Student: How does a binder grip a surface where acidic and basic side chains flank a small nonpolar patch? That is the problem at this site on EthD, the ethyl tert-butyl ether degradation protein.

The target sequence is MITRYALFEGKVKDGHTEAFRKAVIERILPKWKQFPHATDVRISFAESRDEGAPELSMILAINYPDLEAVEEALASPVRAEARAATEAVLAEFFEGRIHHHVMSASEFKL

The starting minibinder is MSREEEAREAVEEILRDAEDVDFGPHGQIIRAMLRVARRRGIEALLEALDEQELEALRRRLDRFSPKARRLIERIIRLVEEHR

Backbone model:
């Protein structure tokens, strides 16, 4: 299993946390759900971090069966659509940058 | 050599030349587009890089290293030749 992470390093503008989270779910998530071959989407919003840790306001995780599936998703028209929706929301509510990591993942139920 | 074969060879050559190139934050996307085009043909690259996406790349050319810029220019030319 492969997970592609988007790490939103930076800050949500003061007083806008709820509006930001709502905008992500209502305006961006519909596009993230459309990536070809994606099997799961998880959105994590920051609650706390260790002192000195990078400030990550949000983490997006999208799961795929393999690396070729990720490549197909990134090469699809959905990527441009998701980027446009993301940029619009970030312009309103967020100051920072996005880092992407593609990682091998294993999942274990307890 | 057919036009399809020429496009495939061009994609493979660009991928080979891109192996050690730093595209900054765009590297994953650029390599994905080329690898899918290698697997499924040039139409996949045309789909990934419509007119709006091509224009966005052109506007960003000066933000790439000289080596990355030359590869991106080859990609743009390849797409324009096969539209």

Tutor: It has to reckon with both charge and shape. Every structure and binding outcome here is computed, not measured. Each mutant is built from and compared with the baseline, the best design so far.

Student: Binder Glu47 rests against target Pro77. What happens to binding with p.Glu47Phe?

Tutor: It probably deteriorates sharply, and no reliable bound arrangement emerges. An aromatic ring may fit this spot less well than a flexible, polar side chain.

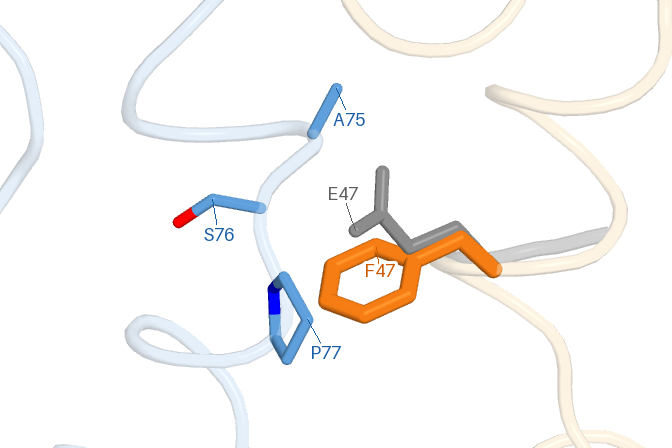
Binder p.Glu47Phe is overlaid on the baseline pose near target Ala75, Ser76 and Pro77, with the old side chain gray, the new one orange and target residues blue. In every panel, a dashed line is a polar contact in that particular model; the text follows the consensus of the predictions, so the two can differ.

Student: Binder Met33 and Ala48 both touch target Ala75. Is the mutant with p.Met33Trp and p.Ala48Trp a poorer binder than the baseline?

Tutor: Yes, it is predicted to be far poorer, and its placement is uncertain. Two tryptophans probably crowd the patch, though neither can be blamed individually.

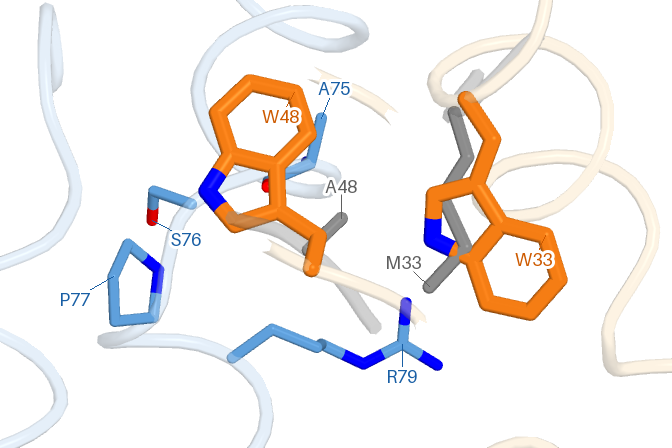
Binder p.Met33Trp and p.Ala48Trp appear with target Ala75, Ser76, Pro77 and Arg79.

Student: Binder Arg40 forms a salt bridge with target Glu72, while binder Ala44 grazes target Ala75. Say whether p.Arg40Asn with p.Ala44Tyr raises binding.

Tutor: It doesn't; predicted binding falls steeply, leaving no trustworthy contacts. Losing the charge pair, adding a bulky ring, or both could be responsible.

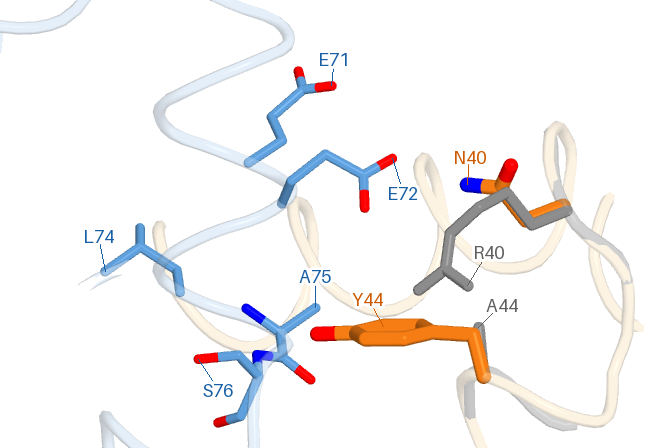
Binder p.Arg40Asn and p.Ala44Tyr are overlaid on the baseline pose near target Glu71, Glu72 and Ala75.

Student: Binder Ile29 leans on target Arg79. Should p.Ile29Gln go into affinity maturation, along with p.Ala44Trp beside target Ala75?

Tutor: No; the pair seems to undermine modelled binding badly, and the complex is ill defined. Glutamine may be a poor partner for the arginine's hydrocarbon stem, or tryptophan may lack room.

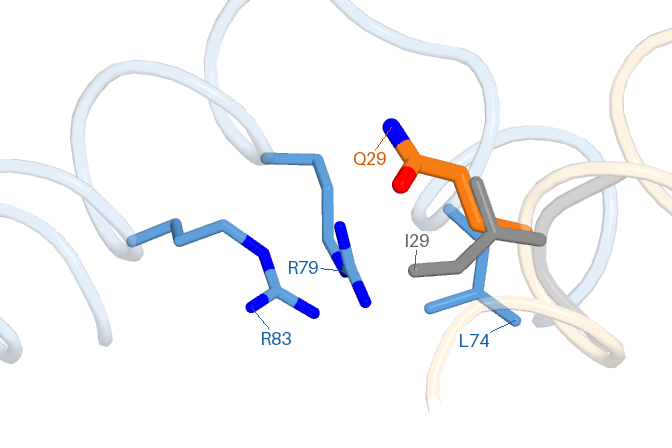
Binder p.Ile29Gln appears with target Leu74, Arg79 and Arg83.

Student: Might p.Arg40Glu alone, replacing the binder's salt-bridge partner for target Glu72, be expected to weaken binding?

Tutor: Yes, much poorer binding is expected, with no dependable docking. The likely cause is that an attraction becomes a repulsion between two carboxylates.

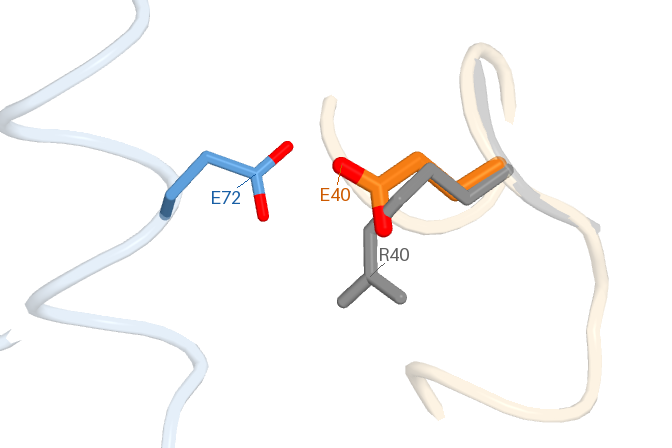
Binder p.Arg40Glu is overlaid on the baseline pose beside target Glu72.

Student: Binder Gln28 hydrogen-bonds to target Arg4 and the backbone of target His100; binder Ile75 has no consistent target contact. Is p.Gln28Glu with p.Ile75Ala worth pursuing?

Tutor: No, it is predicted to bind far worse, and its position is unresolved. Glutamate might suit an arginine, but it lacks the amide group that can donate a hydrogen bond to a backbone carbonyl. Trimming Ile75 could also loosen the binder's fold.

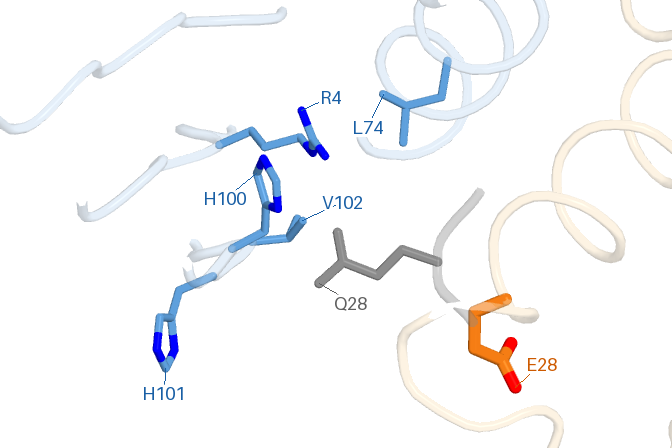
Binder p.Gln28Glu appears with target Arg4, His100, His101 and Val102.

Student: Binder Ile29 meets target Arg79, and binder Ala32 nestles against target Glu71 and Leu74. What happens with p.Ile29Leu and p.Ala32Ile?

Tutor: Binding probably deteriorates greatly, and no convincing complex forms. Isoleucine may overfill the alanine's space, although leucine's different branching could contribute.

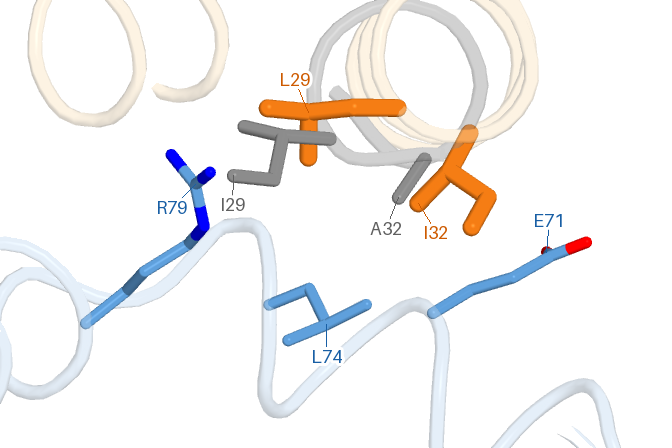
Binder p.Ile29Leu and p.Ala32Ile appear with target Glu71, Leu74 and Arg79.

Student: Binder Val36 touches target Glu71, Glu72 and Ala75, next to the salt bridge from binder Arg40. Do p.Val36Ile and p.Arg40His make a poorer binder?

Tutor: Yes, a far poorer one in the prediction, with no settled orientation. Histidine is shorter than arginine and mostly neutral, so it probably cannot keep the bridge, while isoleucine may crowd the target helix.

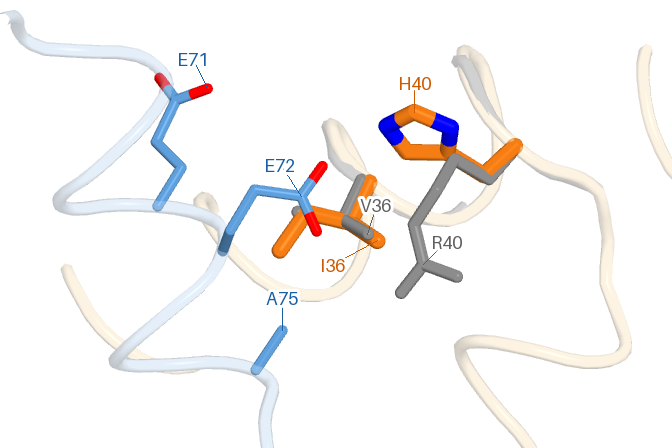
Binder p.Val36Ile and p.Arg40His are overlaid on the baseline pose near target Glu71, Glu72 and Ala75.

Student: Binder Arg39 lies against target Glu68 and forms salt bridges with target Glu71 and Glu72. Say whether p.Arg39Lys raises binding.

Tutor: It doesn't; computed binding drops heavily, and the interface becomes uncertain. Positive charge alone seems insufficient. Arginine's broad guanidinium group can probably span the glutamates in a way lysine's single amine cannot.

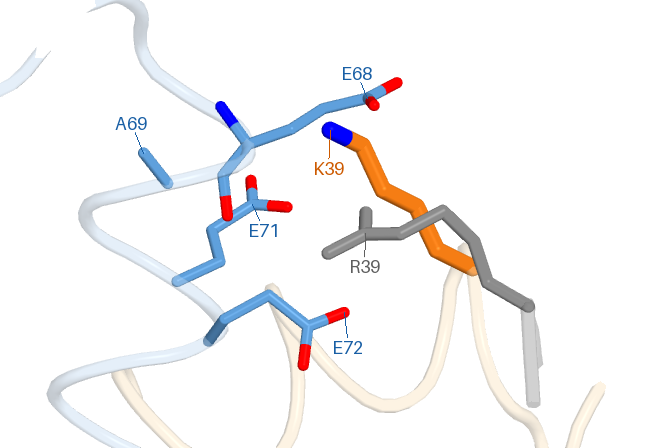
Binder p.Arg39Lys is overlaid on the baseline pose near target Glu68, Glu71 and Glu72.

Student: Binder Ile29 contacts target Arg79, whereas binder Gln52 has no regular partner on the target. Should p.Ile29Val with p.Gln52Asp go forward?

Tutor: Yes; the pair boosts predicted binding and enters the baseline. Val29 keeps the contact with Arg79, and Asp52 still has no steady partner. Valine may fit more neatly, or the added negative charge may suit the target's basic patch from a distance. The contacts don't settle it.

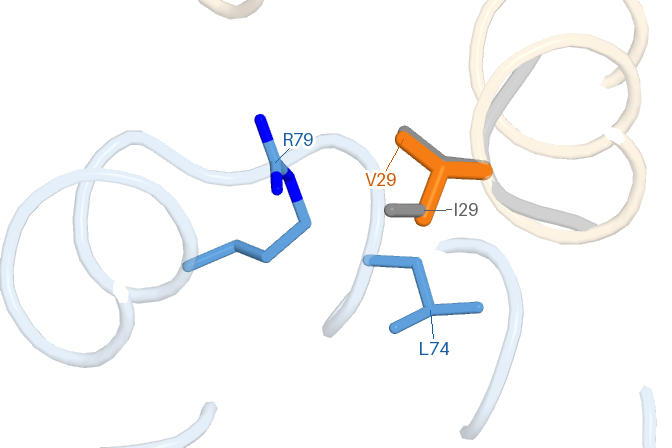
Binder p.Ile29Val appears with target Leu74 and Arg79.

Student: Binder Met33 touches target Ala75, and binder Val79 makes no lasting target contact. Might p.Met33Ile with p.Val79Ala bind more poorly?

Tutor: No; it is expected to bind better, and both replacements are kept. Ile33 still touches Ala75, while binder Ala79 gains no contact. The less flexible isoleucine may present a better-shaped surface, but its effect cannot be separated from the alanine's.

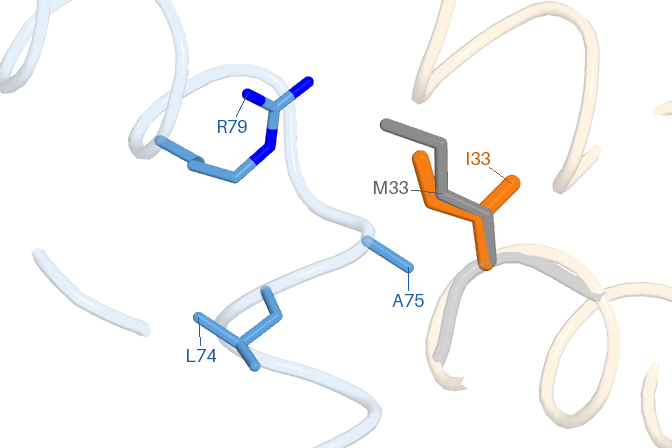
Binder p.Met33Ile appears with target Leu74, Ala75 and Arg79.

Student: Binder Ala32 sits against target Glu71 and Leu74, and binder Arg40 pairs with target Glu72. Is p.Ala32Asn with p.Arg40His worth pursuing?

Tutor: No, modelled binding is much worse, without a credible pose. Asparagine may force a polar group into a tight space, and histidine again probably sacrifices the salt bridge.

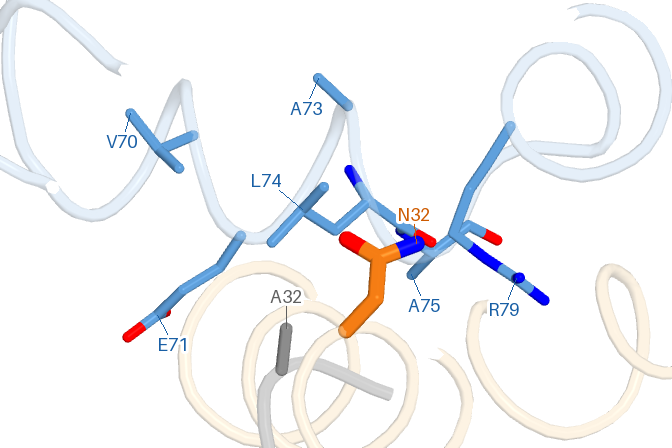
Binder p.Ala32Asn is overlaid on the baseline pose near target Glu71, Leu74 and Ala75.

Student: What happens with p.Ala48Ile alone, where the binder's alanine meets target Ala75?

Tutor: Binding probably deteriorates severely, and the binder cannot be placed with confidence. Two touching alanines imply closely spaced backbones, which likely leave no room for a branched side chain.

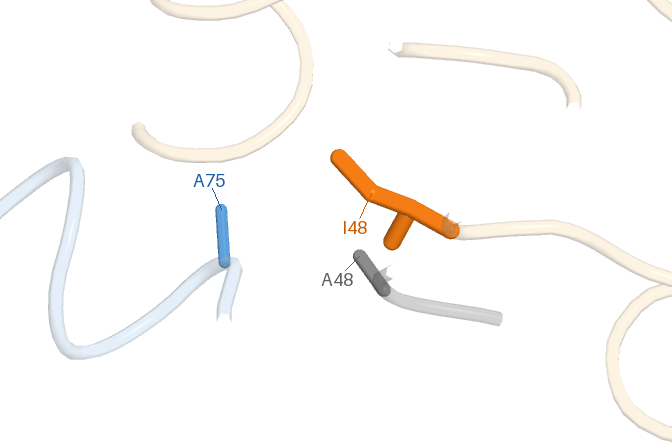
Binder p.Ala48Ile appears with target Ala75.

Student: Binder Ala56 has no stable contact with the target. Is the p.Ala56Tyr mutant a poorer binder than the baseline?

Tutor: No, it is predicted to be better, and it becomes the baseline. Tyr56 lies against target Arg83 and hydrogen-bonds to target Glu87. A close approach between like charges, binder Arg60 and target Arg83, also disappears. The gain plausibly comes from reaching partners that alanine cannot, perhaps helped by reduced repulsion.

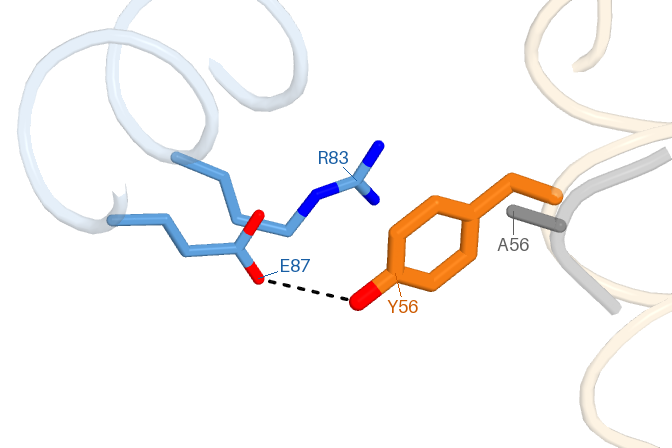
Binder p.Ala56Tyr appears with target Arg83 and Glu87.

Student: Should p.Tyr56Ala, removing that ring, go forward with p.Val36Ile, where the binder's valine meets target Glu71, Glu72 and Ala75?

Tutor: No; together they seem to undermine predicted binding greatly, and no clear complex remains. Reverting to alanine presumably forfeits the tyrosine's gain. Yet the previous baseline docks with Ala56, which suggests that one extra methyl group at position 36 is itself harmful.

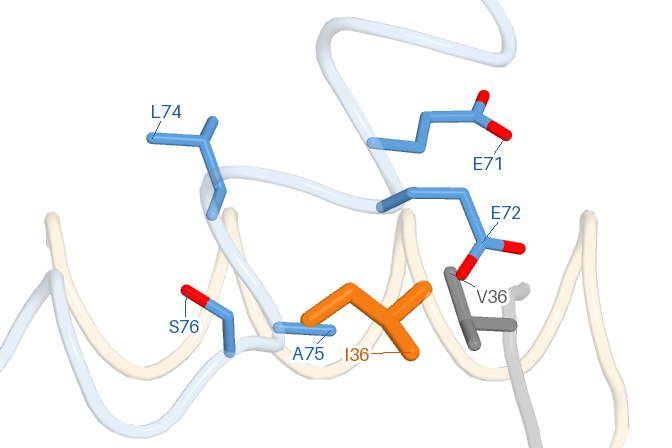
Binder p.Val36Ile is overlaid on the baseline pose near target Glu71, Glu72 and Ala75.

Student: Binder Ile33 presses on target Ala75, which binder Ala44 only brushes. Might p.Ile33Leu with p.Ala44Met bind more poorly?

Tutor: Yes, far poorer binding is expected. Leu33 still meets Ala75 and Met44 only skims it, but binder Glu47 loses its contact with target Pro77. Either replacement might nudge the helix carrying Glu47, though the contacts hardly explain so large a drop.

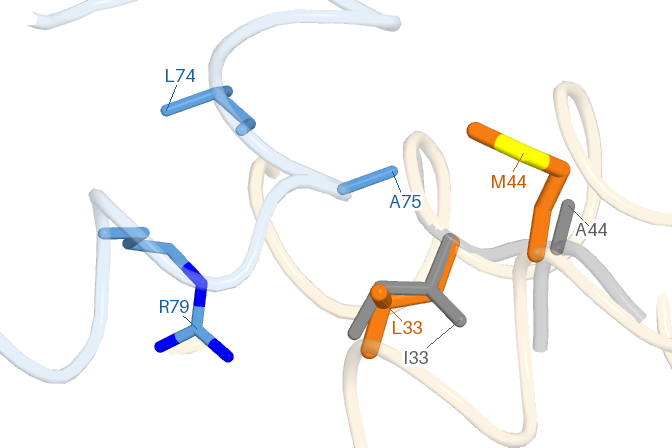
Binder p.Ile33Leu and p.Ala44Met appear with target Leu74, Ala75 and Arg79.

Student: Binder Arg35 forms a salt bridge with target Glu71. Binder Glu53 bridges target Arg79 and Arg83 and touches target Ala80. Is p.Arg35Glu with p.Glu53Arg worth pursuing?

Tutor: No, it is computed to bind far worse, with no reliable fit. Net charge is unchanged, but each new side chain would face like charges, so local repulsion is the likely cause.

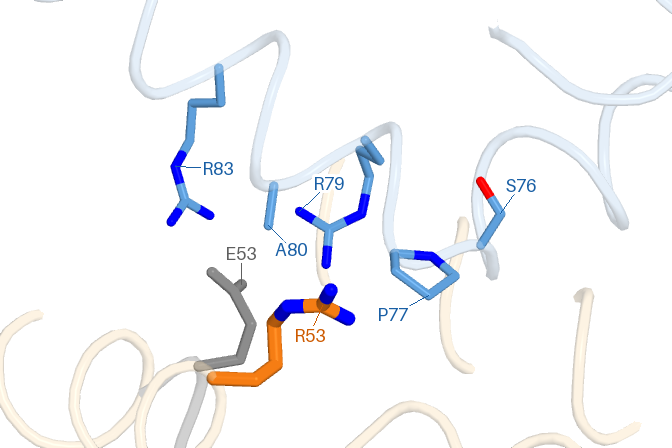
Binder p.Glu53Arg is overlaid on the baseline pose near target Arg79, Ala80 and Arg83.

Student: Which design comes out best overall?

Tutor: The one carrying p.Ile29Val, p.Met33Ile, p.Gln52Asp, p.Ala56Tyr and p.Val79Ala. It is predicted to bind far better than the starting design, through a confidently modelled interface.

Its sequence is MSREEEAREAVEEILRDAEDVDFGPHGQVIRAILRVARRRGIEALLEALDEDELEYLRRRLDRFSPKARRLIERIIRLAEEHR

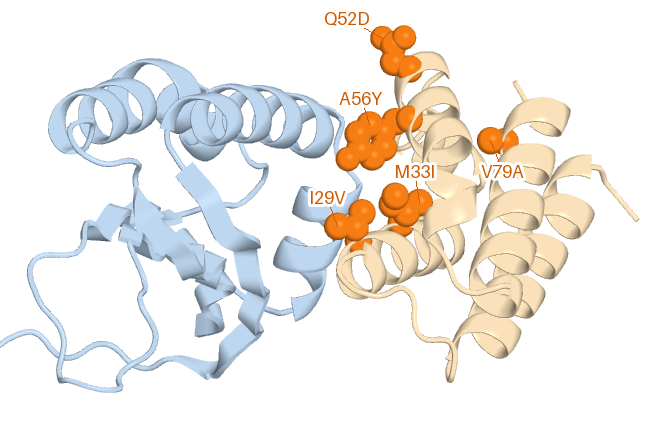
The whole final complex shows the target in pale blue and the binder in pale orange, with side chains that differ from the start as orange spheres.

Student: So what does this target want from a binder?

Tutor: The predictions favor locally matched charges: binder arginines at 35, 39 and 40 facing target Glu71 and Glu72, and binder Glu53 facing target Arg79 and Arg83. Between them, they favor compact nonpolar side chains, with binder Val29, Ala32, Ile33, Val36 and Ala48 covering the area around target Leu74, Ala75 and Arg79. Around that center, binder Gln28 hydrogen-bonds to target Arg4 and His100, binder Glu47 rests on target Pro77, and binder Tyr56 reaches target Arg83 and Glu87.

They argue against charge reversals, lysine at binder position 39, phenylalanine at 47 and added bulk at 36 or 48. Larger residues at 32 and 44 also look risky, though that evidence comes only from paired replacements. Extra size is favored at 56, where a side chain can reach new partners.